# Designing a minibinder for a Branchiibius DUF402 domain-containing protein

The target is a DUF402 domain-containing protein from Branchiibius.

Target sequence: MSVNPADFVVGTPVHLNFRKWDDREHWQSDGVLLGEDEYGVWLGFRAGCRHYRPGHSFTASPDHVIAIPRNEGWVGRLYDTPTDDGVRIYVDLSSTTTWTASDNGLVATLIDLDLDVIENGDGYCFIDDEDEFIEHQSLFGYPPEVIARVRADADALLEEVHAHRPPFDDDTTQNWLGTLRSL

Starting binder sequence: MLLIFDLYNKGKYVRRVYVYIPEDEETKVANIYYIDDDGELKRKWIPKDDKHQLIYFLRKLAR

Predicted complex (target, then binder):
């Protein structure tokens, strides 16, 4: 039952449904649809929103926006104020996203593929969870083509994030946060 | 070299973290050991001289 987010109005509730390779539940969160541009579908998350998985939860602060590309395997979280962990940009490497309808909105479903590209508040950029990515290759049996794609995408994203090339530039973040804050 | 951090969140103890930083030139990673929220012993690798990644990870573990 794939749906097109373009058929839904701004403010539509969106459930972000990360899975692991074996389809166990990973991080879940709830936000709202902001719209689309050339970089994909944009979601908004207000300060205080909850991120949860079985046995664990935390509250996100501050407000942030999320880019979900239509045909690329990553999800970018963009903050105008660093998180309590000191994060300004957080990019999850993932499968491409599947969109489905729910009773009251949209569900974005994707497989978390371990590597994260992070920029902290002082501008330092790095790839996180390389050790977990190595372990999961054996544990879950990732196909070689998936391993190669995720590695290549993480390396490319590190360069794009460091250079603040769109959609990782400050103007893009501010414009979408403006949309979120107008709702 | 062994560093030990006792992490607190809003005055409440969260966990102890052990950071083993090798002193030889050949080894390039530090090992971080902690008990996760599920009660499992975990090992995290970071570049051994990257204080930014260490601080980031310790903040994450203090939540």
């Amino acid at each position: 039952m794939s749906v097109n987010p373009a058929d839904f109005v701004v403010g539509t509730p969106v459930h972000l449904n990360f899975r692991k390779w074996d389809d166990r539940e990973h991080w879940q969160s709830d936000g709202v649809l902001l719209g689309e541009d050339e970089y994909g579908v944009w979601l908004g998350f207000r300060a205080g929103c909850r991120h949860y998985r079985p046995g664990h939860s935390f509250t996100a602060s501050p407000d942030h926006v999320i880019a979900i590309p239509r045909n690329e395997g990553w999800v970018g979280r963009l903050y105008d104020t660093p998180t309590d962990d000191g994060v300004r940009i957080y990019v999850d490497l993932s499968s491409t996203t599947t969109w489905t309808a729910s009773d009251n909105g949209l569900v974005a479903t994707l497989i978390d593929l371990d590597l994260d590209v992070i920029e902290n508040g002082d501008g330092y950029c790095f790839i996180d969870d390389e050790d977990e990515f190595i372990e999961h290759q054996s544990l879950f049996g990732y196909p070689p083509e998936v391993i190669a794609r995720v590695r290549a995408d993480a390396d490319a994203l590190l360069e794009e994030v460091h250079a603040h090339r769109p959609p990782f530039d400050d103007d893009t973040t501010q414009n979408w946060l403006g949309t979120l804050r107008s709702l | 070299m062994l560093l030990i951090f006792d992490l607190y969140n809003k005055g409440k103890y969260v966990r102890r973290v052990y950071v083993y930083i090798p002193e030889d030139e050949e080894t390039k990673v530090a090992n971080i050991y902690y008990i996760d929220d599920d009660g499992e012993l975990k090992r995290k690798w970071i570049p051994k001289d990257d204080k930014h990644q260490l601080i980031y990870f310790l903040r994450k573990l203090a939540r």

Every structure and outcome here is a computed prediction, not an experimental measurement.

## Round 1: K60→Q

What does K60→Q, in the binder's helix, do to the binding of the starting design, our first incumbent?

Result: It greatly impairs predicted binding. K60 forms a salt bridge with target D128, whereas the glutamine variant has no reliable bound structure. Glutamine can hydrogen-bond but is neutral, so positive charge seems to matter beside this acidic stretch. The incumbent stays.

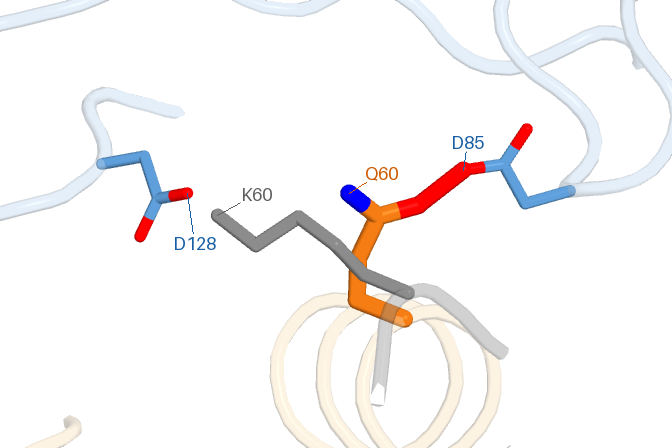
K60→Q near target D85 and D128, with the old side chain in gray, the new one in orange and target residues in blue. Each close-up shows one of several predicted models, with close polar atoms joined by dashes; the text follows the consensus of the predictions, so the two can differ.

## Round 2: Y56→I

What is the expected binding outcome of Y56→I, one helical turn earlier?

Result: Probably diminished binding, so the change is dropped. Binder Y56 rests against target D85, V87, I118 and F126, a mostly hydrophobic patch. With isoleucine, the binder's placement becomes uncertain. A short, branched side chain may cover too little of the patch.

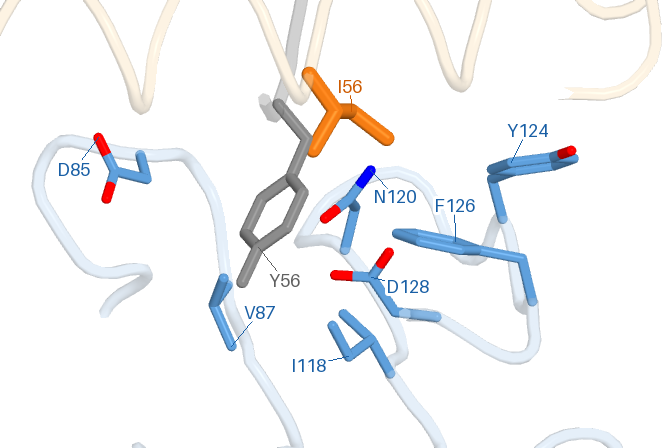
Y56→I near target V87, I118 and F126.

## Round 3: Y56→F

How should the Y56→F variant rank against the incumbent?

Result: About level in predicted binding, and the incumbent stays. Phenylalanine, which lacks tyrosine's hydroxyl, loses target D85 but still meets V87, I118 and F126. The ring appears to do most of the work.

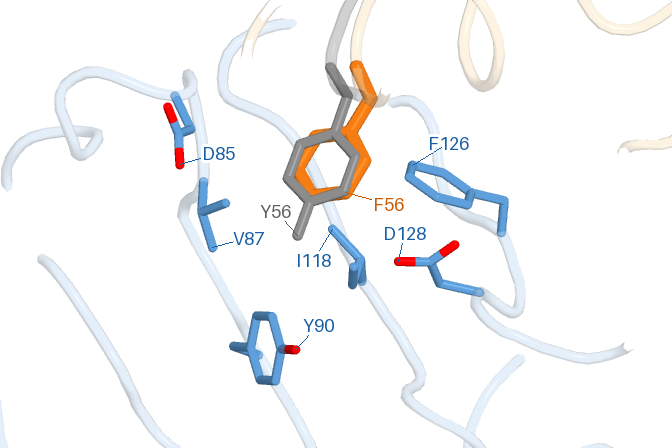
Y56→F with target D85, V87, I118 and F126.

## Round 4: R59→N

What does R59→N, also in the helix, do to binding?

Result: It leaves predicted binding essentially unchanged and is not kept. R59 lies against target D85, which the shorter asparagine only grazes. Binder H52 also loses its hydrogen bond to target D122. Neither contact looks essential.

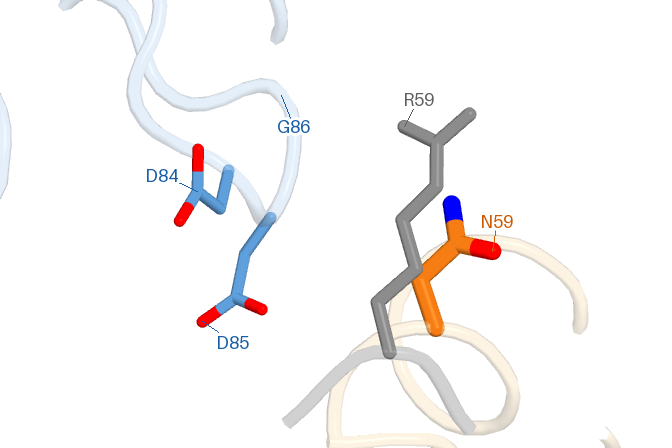
R59→N beside target D84, D85 and G86.

## Round 5: D37→N

What binding outcome is expected from D37→N, in a binder loop?

Result: Probably unchanged binding, so D37 remains. The aspartate touches target H56, while its neutral counterpart makes no lasting contact with the target. This contact seems to contribute little.

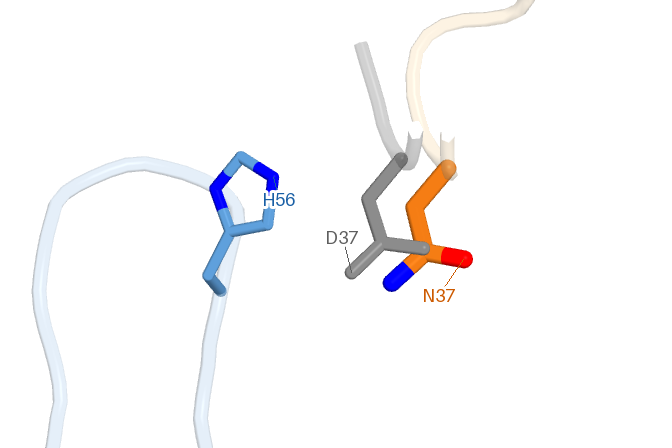
D37→N near target H56.

## Round 6: Q53→N

Where should Q53→N, near the start of the helix, rank against the incumbent?

Result: Roughly level in predicted binding, and it is set aside. Both amides lie against target F126. Elsewhere, binder H52 gains contact with F126, Y56 reaches D128, and R59 hydrogen-bonds to the D85 backbone. However, binder D50 lets go of target Y124, and H52 loses its bond to D122. These gains and losses may cancel.

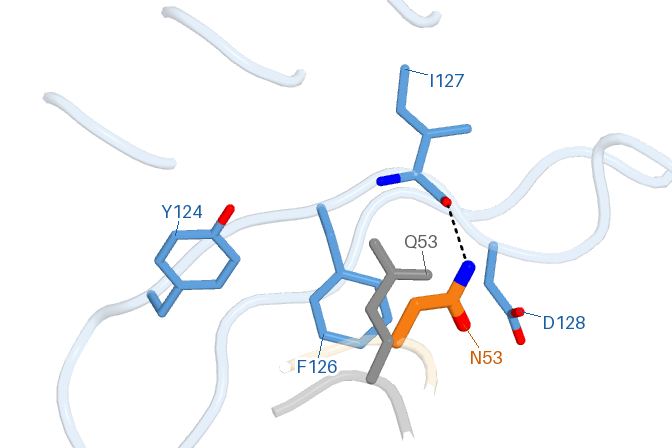
Q53→N with target Y124, F126 and D128.

## Round 7: Q53→H

What does Q53→H do to binding?

Result: It enhances predicted binding, and this variant becomes the incumbent. Histidine keeps glutamine's contact with target F126 and also touches and hydrogen-bonds to D128. Its flat, polar ring plausibly suits a spot between an aromatic residue and an acid better than either amide does.

Binder K60 loses its salt bridge to D128 in the process. That bridge is apparently not always required, perhaps because H53 now engages the same aspartate.

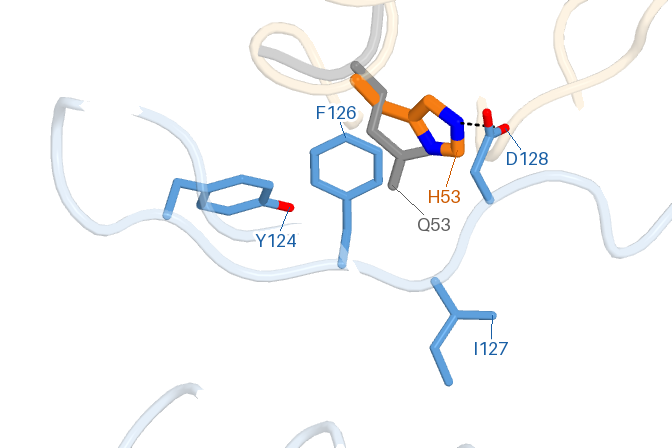
Q53→H with target F126 and D128.

## Round 8: Y56→H

With H53 in place, what is the expected outcome of Y56→H?

Result: Probably greatly diminished binding, so tyrosine stays. Its contacts with target D85, V87, I118 and F126 give way to a complex that cannot be modelled with confidence. Histidine is aromatic, but probably too small and polar for this patch.

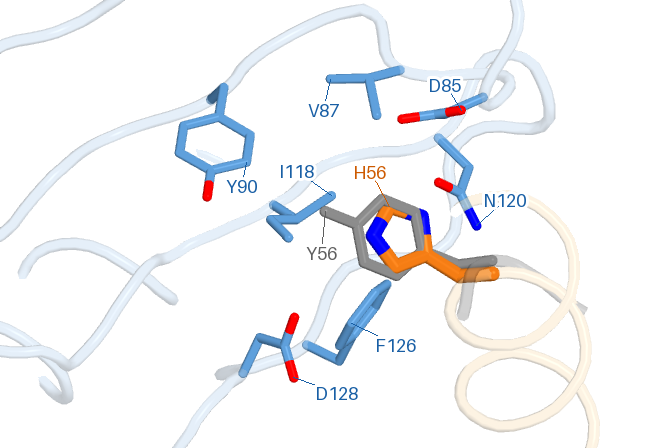
Y56→H near target V87, I118 and F126.

## Round 9: D38→Y

How should D38→Y, in a binder loop, rank against the incumbent?

Result: About level in predicted binding, so it is not carried forward. D38 only brushes target H56. Tyrosine lies against G55 and H56, hydrogen-bonding to the backbone of G55 and to H56. The contacts do not explain why these additions bring no clear gain.

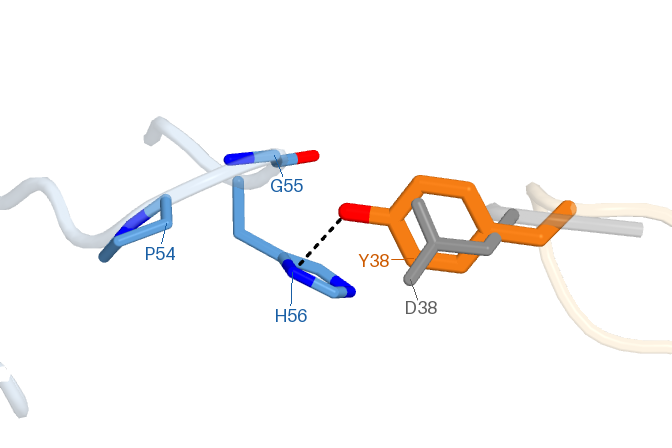
D38→Y beside target G55 and H56.

## Round 10: Y56→W

What does Y56→W do to binding?

Result: It leaves predicted binding much the same, and the incumbent holds. Tryptophan keeps target V87, I118 and F126 and trades D85 for D128. Binder K44 no longer packs against target D131, nor R63 against F58. The patch seems to accept a larger ring system without rewarding it.

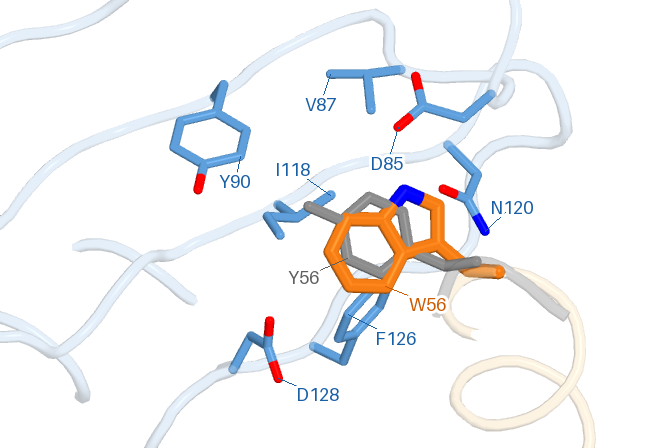
Y56→W with target V87, I118, F126 and D128.

## Round 11: D38→E

What is the expected binding outcome of the loop change D38→E?

Result: Probably unchanged binding, so D38 stays. Glutamate is longer but, like aspartate, hardly reaches target H56. Together with rounds 5 and 9, this suggests that the loop has little influence.

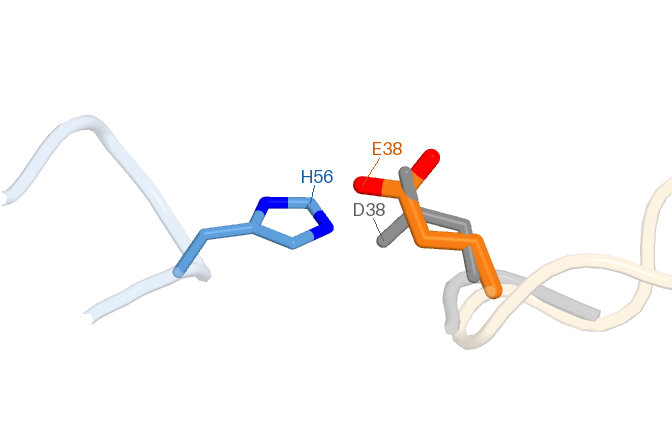
D38→E near target H56.

## Round 12: Y56→I

How should Y56→I rank now that the incumbent carries H53?

Result: Far below it in predicted binding, and the change is discarded. Tyrosine's seat on target D85, V87, I118 and F126 again gives way to an uncertain arrangement. The added hydrogen bond from H53 does not appear to make up for the missing ring.

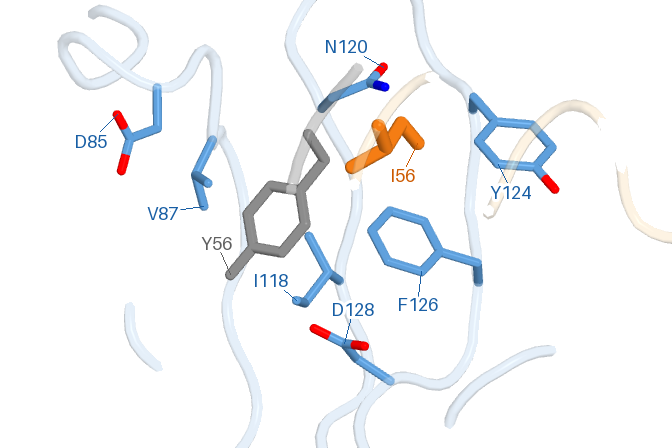
Y56→I near target D85, V87, I118 and F126.

## Round 13: Y56→R

What does Y56→R do to binding?

Result: It sharply impairs predicted binding, so Y56 remains. No dependable complex emerges. Arginine might in principle pair with target D85 or D128, but tyrosine's other partners, V87, I118 and F126, are nonpolar. Burying a charge against them is probably costly.

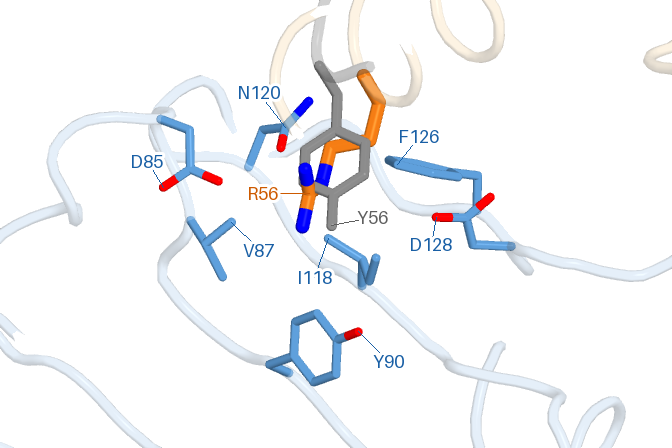
Y56→R near target D85, V87, I118, F126 and D128.

## Round 14: Y56→K

What binding outcome is expected from Y56→K?

Result: Probably much weaker binding, and the incumbent stays. Here too the model cannot place the binder reliably. Lysine's flexible, charged chain seems a poor substitute for a broad ring against target V87, I118 and F126. Of the residues tried here, only those with a six-carbon aromatic ring hold up.

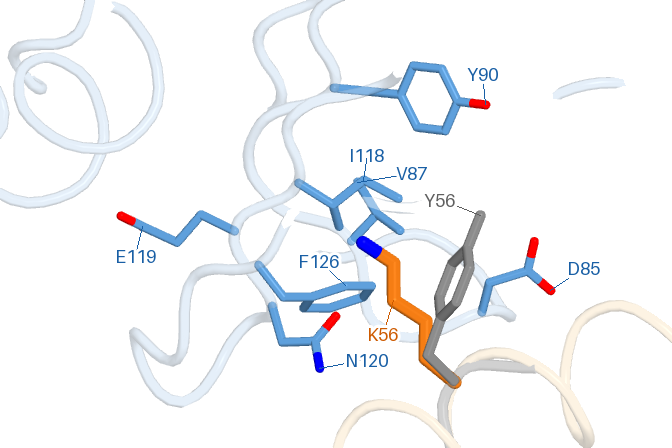
Y56→K, laid onto the earlier design's pose, near target V87, I118 and F126.

## Round 15: K44→Y

Where should K44→Y, in the binder's fourth strand, rank against the incumbent?

Result: Far below it in predicted binding, so it is dropped. K44 forms salt bridges with target D128, D129 and D131, while the tyrosine variant has no trustworthy bound structure. A neutral ring cannot offset those clustered negative charges, which likely accounts for the loss.

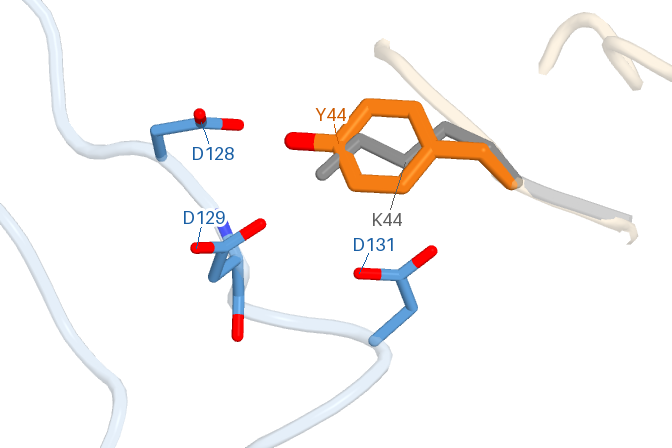
K44→Y, laid onto the earlier design's pose, near target D128, D129 and D131.

## Round 16: K44→R

What does K44→R do to binding?

Result: It greatly enhances predicted binding, and this variant becomes the incumbent. Arginine keeps the salt bridges to target D129 and D131, exchanges the one to D128 for one to E132, and lies against both D131 and E132. Its broad guanidinium group preserves the charge and probably spans these acids better than lysine's compact tip.

Elsewhere, binder K60 regains its bridge to target D128, Y56 touches D128, and R59 hydrogen-bonds to the D85 backbone, while R63 leaves F58. These shifts may share in the gain.

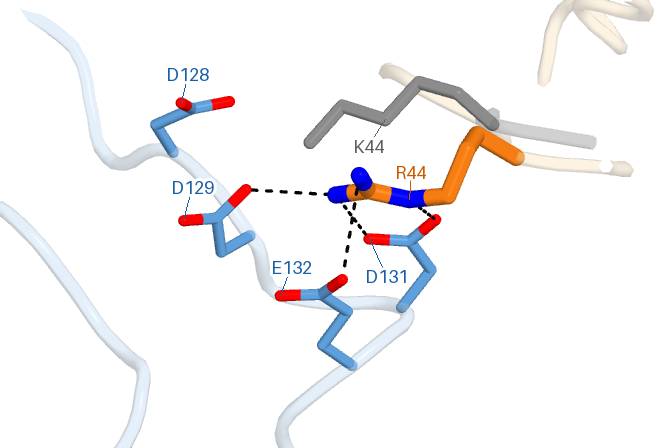
K44→R with target D128, D129, D131 and E132.

## The final design

The best design carries K44→R + Q53→H. Its predicted binding is far better than the starting design's, and its interface is modelled with confidence.

Final sequence: MLLIFDLYNKGKYVRRVYVYIPEDEETKVANIYYIDDDGELKRRWIPKDDKHHLIYFLRKLAR

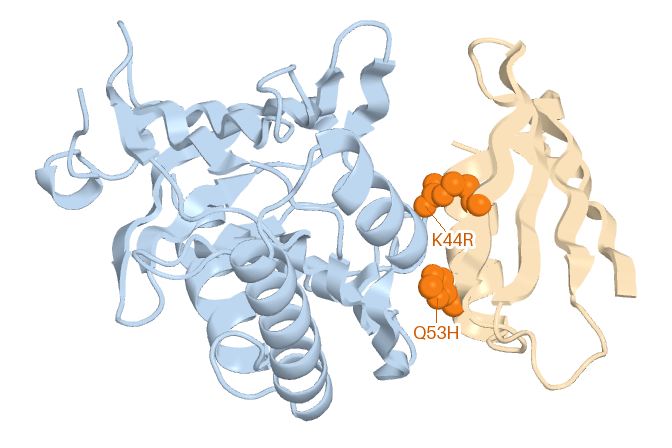
The final complex, with the target in pale blue, the binder in pale orange and the changed side chains, R44 and H53, as orange spheres.

## What this target wants

The predictions favor positive charge facing the target's acidic stretch from D128 to E132. Binder position 44 does best with arginine, and K60 bridges to D128 and D129 in the final model. The neutral replacements tried, tyrosine at 44 and glutamine at 60, are changes to avoid.

They also favor a large, mostly nonpolar aromatic at binder position 56, against target V87, I118 and F126. Tyrosine, phenylalanine and tryptophan fare alike, while isoleucine, histidine, arginine and lysine fare poorly. At position 53, histidine is preferred to either amide, probably because it both meets F126 and hydrogen-bonds to D128.

Binder W45, D50, H52 and R63 also touch the target, but their own importance is untested. The changes tried at 37, 38 and 59 make little predicted difference. Above all, the predictions favor keeping the ring on the hydrophobic patch and the positive charges beside the acids.